Client: The target is an archaeal RNA-processing protein: MSFMVPMDRVAVIIGKDGATKKRIEDLTSTEIDVDSKSGSVLIKRKETPEANIGDWIAQNVIKAIARGFNPAIAEKLVNEDYLFEIIDLERVVGKSQNQIHRVKSRLIGEAGKTWKTIETMAGVHLQIFGNTVSLIGKFEEMQIAREAINMLLGGRAHSGVYKFLQKKHEELKQKRMADTWKPASEW

The starting minibinder is: DPRLWEALLSGNASDEEEIREFFDKIPDPEFAPFLEAFFKEGGDTDNDEEFDAQFDQFFEAFLARQ

The predicted pose of the binder on its target:
Amino acid sequence: MSFMVPMDRVAVIIGKDGATKKRIEDLTSTEIDVDSKSGSVLIKRKETPEANIGDWIAQNVIKAIARGFNPAIAEKLVNEDYLFEIIDLERVVGKSQNQIHRVKSRLIGEAGKTWKTIETMAGVHLQIFGNTVSLIGKFEEMQIAREAINMLLGGRAHSGVYKFLQKKHEELKQKRMADTWKPASEW
Amino acid sequence: DPRLWEALLSGNASDEEEIREFFDKIPDPEFAPFLEAFFKEGGDTDNDEEFDAQFDQFFEAFLARQ
């Protein structure tokens, strides 16, 4: 399979001495070719029984790095419990740069406070790259984060979004204590 | 740091990576208890502007400890 990545993310995808690319290849049983001059990425599955979806997983890992995630976070996508979502702000609020800057400002918040609060309370990894907002997280966490982002994109007050996040954070925390039978000290 | 903030809003690629690395270093295990304490102490005001001001003060205090 073949796709393009931003040129300024190519070095991060390859990593020092190719270490990041090699690790992705090993985790997904794939061969990855990155053209550093064009940003073209080619992925081939290795011919093993375990590699039947490896090229799709490798594509998602690389796309996550391309959207601003560091490789260690992007590699979580090897685990099938983790989901990856890209929100294109141009498709949500139109192509007006003023509108895109306005919603980016709301999502980031002063000194990044809104961004970090969503990540921490919803339990996801969030990145902003150019005109996209991207998420990595488990299913329920992703639903919470998506709703918080939608509230902000829709013009809801930040206080309401933070209160929503706190409510959902406590609900999910209690649900997991009941499901996993773990002492709270392990948090 | 206003410079880092403006770089992320503008999408300046050379400065964006530095900002991402900064945010990746904020430790979630320390930030979550800080947020929970904020909500216990007074995050239940009906005034959005007052809430935002209180939250800003808490967030700045957290950053200053880093």

Consultant: All structures and outcomes here are computed, not measured.

Client: The first trial is D52→M on the binder's fourth helix, where the aspartate only grazes target H158 and S159. What happens?

Consultant: The predicted effect is positive, so this becomes the working design. Methionine rests against both and reaches target Y162, probably supplying nonpolar surface that the short acid lacks.

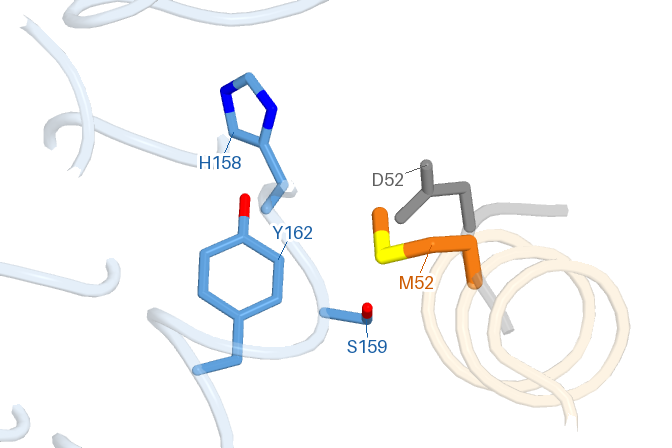
D52→M near target H158, S159 and Y162, with the old side chain gray, the new one orange and target residues blue. The close-ups each come from a single predicted structure, whose polar contacts are dashed; a bond that most other predictions lack is treated as absent in the text.

Client: What about F31→E with E36→Y in helix 3? F31 lies against target K116 and T120, while E36 hydrogen-bonds to target H169 and pairs with K173.

Consultant: The predicted effect is strongly negative, with no reliable binding pose. Losing either the ring or the salt bridge could be responsible.

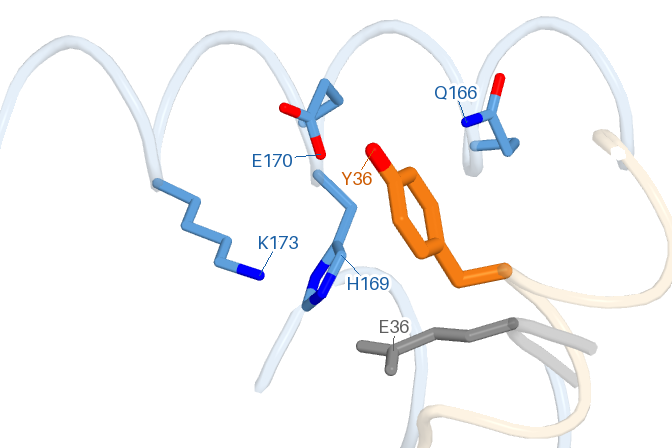
E36→Y near target H169, E170 and K173.

Client: And E36→R alone, replacing that same partner of target H169 and K173?

Consultant: Again the effect is strongly negative, and no convincing pose emerges. Charge reversal likely turns attraction to target K173 into repulsion, despite the nearby acidic E170.

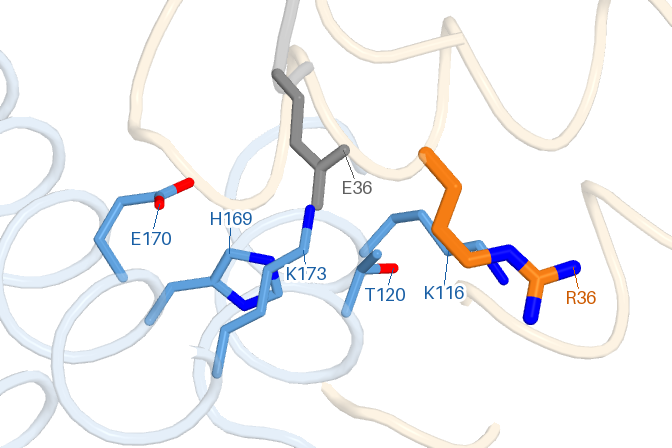
E36→R laid onto the earlier pose, near target H169, E170 and K173.

Client: Next come L8→F, F23→M, F31→Y and F59→Y. L8 has no steady contact. On the target, F23 touches A111, G112 and K116, F31 touches K116 and T120, and F59 touches K113.

Consultant: Together they have a positive predicted effect and are kept. F8 reaches target I108, M23 trades target A111 for W115, and Y59 stays on target K113. Y31 retains the ring contacts and adds hydrogen bonds to target T117 and the K113 backbone. That hydroxyl plausibly helps, though no mutation is isolated.

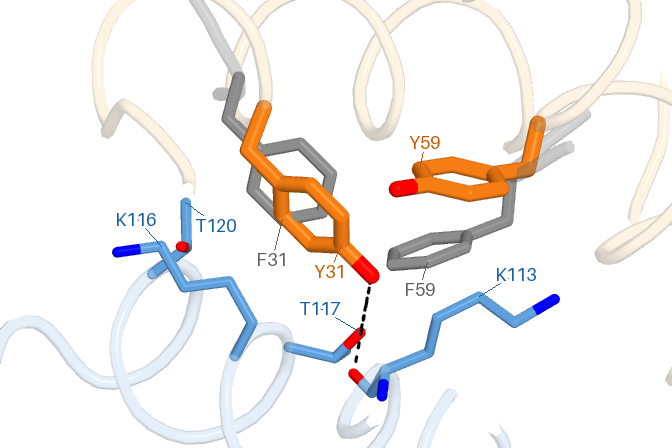
F31→Y and F59→Y near target K113, K116, T117 and T120.

Client: How do E16→R, E60→D and F62→V fare? Only E16, in helix 2, has steady contacts, bonding to target K104 and the G130 backbone.

Consultant: They come out negative in the prediction. R16 pairs with target D8 and touches F129, but sits near the like-charged R9. Losing the glutamate's bonds may hurt, as might changes within the binder from the other two mutations.

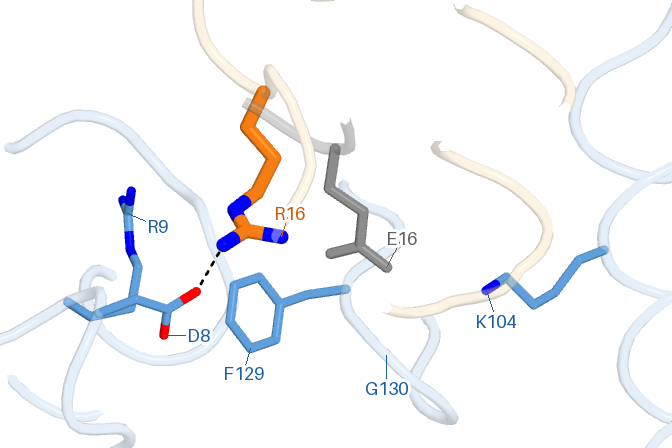
E16→R near target D8, R9, K104, F129 and G130.

Client: Suppose E16→R, again replacing the partner of target K104 and G130, comes with A13→E and P29→D, where neither old residue has steady contacts?

Consultant: The predicted effect is strongly positive, and all three join the working design. Loop residue E13 touches target F129 and takes over the G130 backbone bond. R16 now hydrogen-bonds to target Q127 and the I128 backbone, while D29 makes no lasting contact. Arginine may suit this strand when a neighbor fills the old glutamate's role.

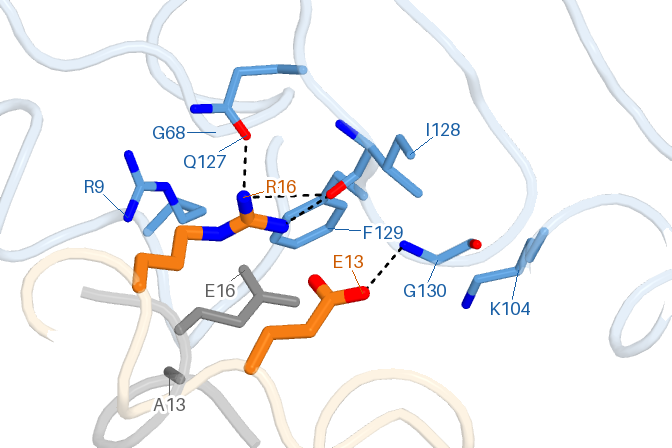
E16→R and A13→E near target Q127, I128, F129 and G130, with the old binder laid onto the new pose.

Client: Now R16→Y, F39→D, D44→Y and D56→Y. R16 has those strand bonds, F39 lies against target Y162 and K163, and D44 and D56 pair with target K163 and K113, respectively.

Consultant: A large negative effect is predicted. Y16 only leans on target F129, and D39 just brushes target Q166. Y44 gains contacts around target Y162, and Y56 still touches target K113, but those probably cannot repay the lost hydrogen bonds, salt bridges and F39 ring.

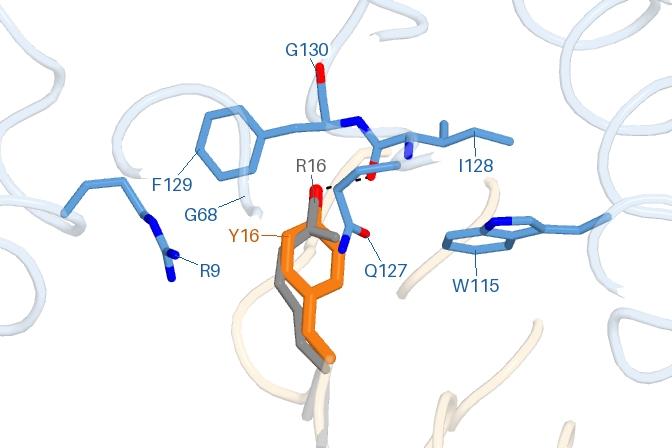
R16→Y near target Q127, I128 and F129.

Client: What of A32→N with F55→I? A32 nestles against target M121 and H169, and F55 spans target K113 and Y162.

Consultant: This pair is strongly negative in the prediction. N32 hardly meets the target, I55 keeps only target Y162, and binder M52 loses that tyrosine. Both mutations seem to loosen the packing.

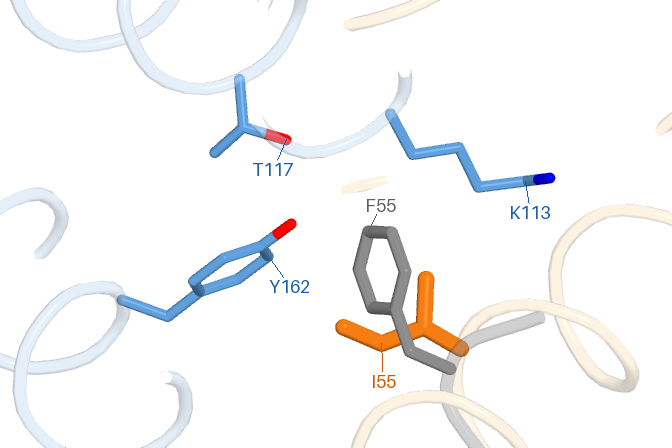
F55→I near target K113, T117 and Y162.

Client: And M23→Q, where the methionine touches target G112, W115 and K116?

Consultant: The predicted effect is negative. Glutamine retains only target W115, suggesting that a polar amide suits this patch less well than a nonpolar chain of similar length.

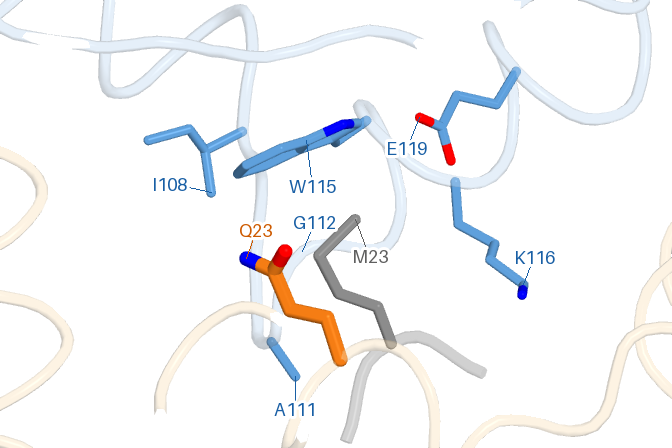
M23→Q near target G112, W115 and K116.

Client: Take W5→F with I19→A. W5, in helix 1, covers target I108, A111 and G112, while I19 skims target W115.

Consultant: Here the prediction is negative. F5 only grazes target S105, A19 has no steady contact, and binder L9 loses target I108. Shrinking both side chains may unsettle helix 1, but their shares are unclear.

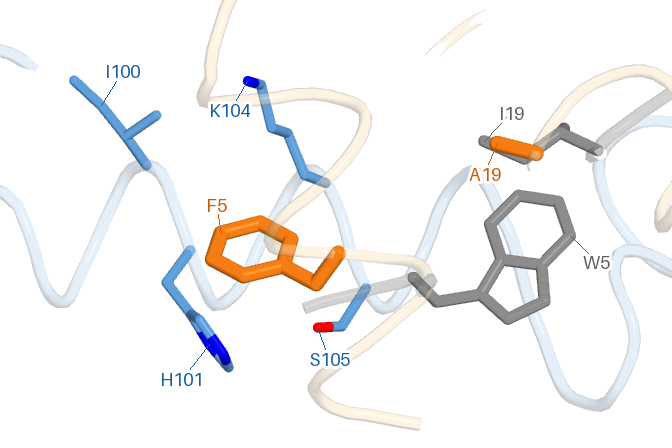
W5→F and I19→A near target H101, K104 and S105, with the old binder laid onto the new pose.

Client: How about I26→F with F51→Y? Loop residue I26 lightly touches target K116, and F51 sits against target H158, S159 and Y162.

Consultant: The predicted effect is heavily negative, leaving no trustworthy pose. Crowding by the new ring or burial of the hydroxyl is conceivable, but the contacts cannot say.

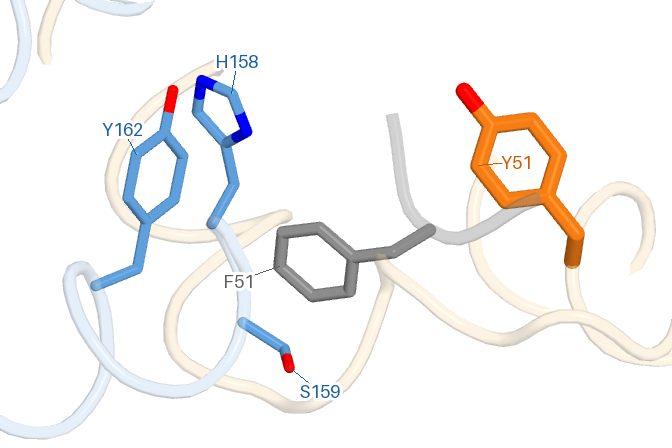
F51→Y laid onto the earlier pose, near target H158, S159 and Y162.

Client: Consider E13→I, R16→Y, R20→F and M23→K. E13 and R16 bond to the target around I128 and G130, R20 pairs with target E119, and M23 touches target G112, W115 and K116.

Consultant: The set has a negative predicted effect. K23 takes over the salt bridge to target E119, but I13 loses contact, and Y16 and F20 merely rest on target F129 and Q127. The strand region seems to favor hydrogen bonds over added hydrophobic bulk.

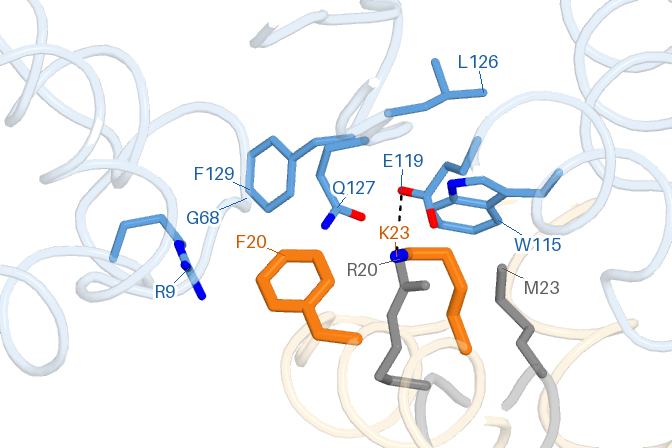
M23→K and R20→F near target W115, E119 and Q127.

Client: What about L9→T with D48→S? L9 touches target H101, K104, S105 and I108, while D48 pairs with target R106 and hydrogen-bonds to H158.

Consultant: Negative is the prediction. S48 keeps the hydrogen bonds but loses the salt bridge, and T9 only brushes target K104. Binder W5 and F8 also shed contacts, so leucine may help seat their helix.

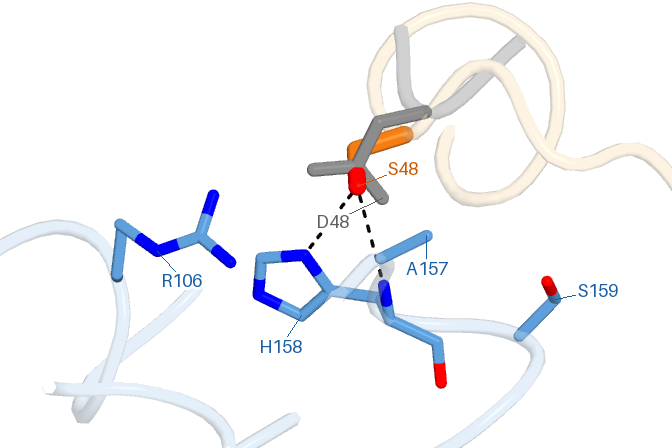
D48→S near target R106, A157 and H158.

Client: Then R20→Y, M52→P, D56→Q and Y59→D? On the target, R20 pairs with E119, M52 touches H158 and Y162, D56 pairs with K113, and Y59 lies against K113.

Consultant: The predicted effect is sharply negative, and no dependable pose remains. Proline could disrupt helix 4, though removing two salt bridges and a ring may matter as much.

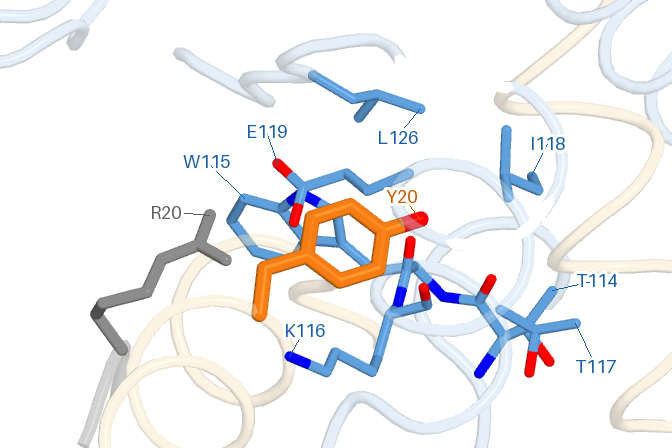
R20→Y laid onto the earlier pose, near target W115, E119 and L126.

Client: What if W5→F comes with S10→N? W5 covers target I108, A111 and G112, and S10 has no steady contact.

Consultant: This gives a positive predicted effect, and both enter the working design. F5 keeps all three contacts, N10 hydrogen-bonds to target H101, and binder E13 gains a salt bridge to target K104. Phenylalanine can therefore fit here, so its earlier setback may reflect I19→A or the absence of N10.

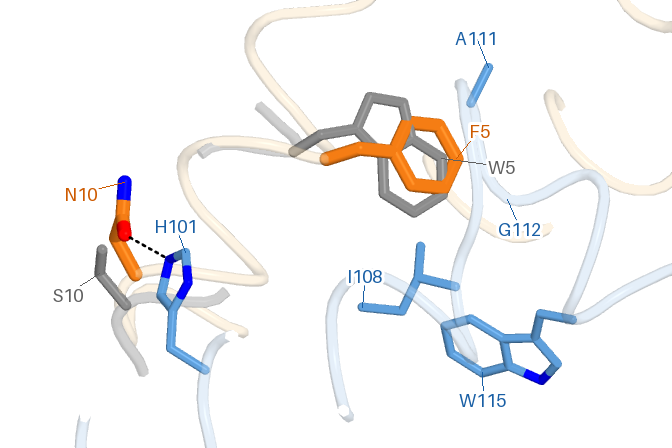
W5→F and S10→N near target H101, I108, A111 and G112.

Client: And A32→L, where the alanine meets target M121 and H169?

Consultant: The effect is predicted to be negative. Leucine trades target M121 for T120, while binder D28 stops packing against T120 and binder D24 loses its salt bridge to target K116. Given the asparagine result too, this spot probably prefers a small residue.

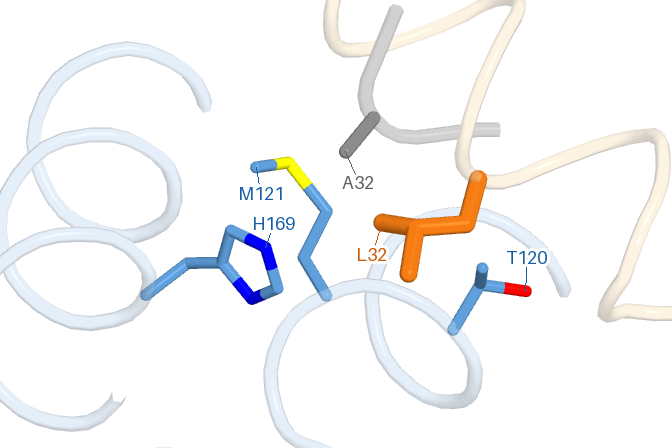
A32→L near target T120, M121 and H169.

Client: What about F22→Y with L35→M? F22 has no steady contact, and L35 touches target M121.

Consultant: The predicted effect is positive, and both are carried forward. Y22 reaches target A111, while M35 spans target T117 and M121. Slightly longer reach may explain the gain, though neither is tested alone.

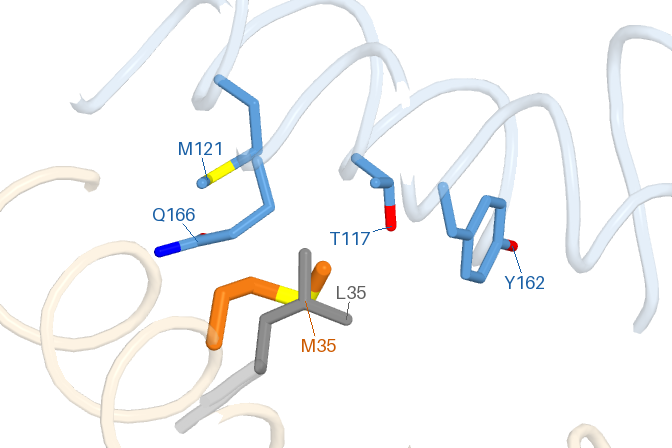
L35→M near target T117 and M121.

Client: Which design is best overall, and what does this target want?

Consultant: That last working design is best, with a confidently modelled interface and a large predicted gain over the start: DPRLFEAFLNGNESDREEIREYMDKIPDDEYAPFMEAFFKEGGDTDNDEEFMAQFDQFYEAFLARQ

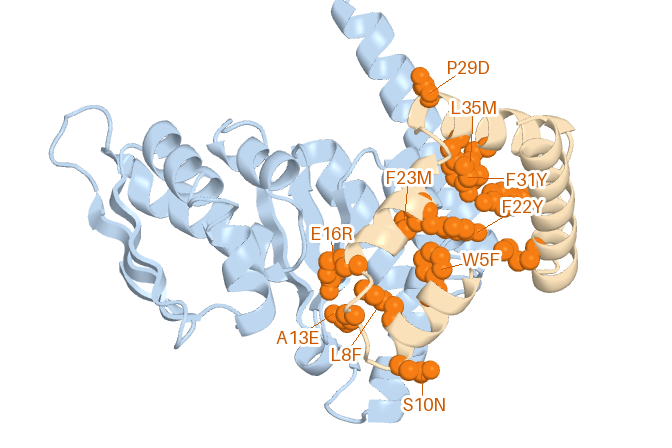
The whole final complex, with the target pale blue, the binder pale orange and side chains that differ from the start as orange spheres.

Consultant: The predictions favor nonpolar packing along the target's helices. Binder F5, F8 and L9 gather around target I108, and M23 lies on target W115. Binder Y31 and M35 cover target T117, T120 and M121, with a small residue at 32. Binder F39, F51, M52 and F55 surround target Y162.

They also favor well-placed polar partners: binder N10 for target H101, E13 and R16 for the target backbone at G130 and I128, and R20 for target E119. Acids at binder 36 and 56 meet target K173 and K113.

They argue against charge reversal at binder 36, bulk at 32 and a polar amide at 23. Less certainly, since these mutations come in groups, they discourage hydrophobic replacements at 13, 16 and 20, shrinking 9, 19, 39 or 55, enlarging 26 or 51, and proline in helix 4.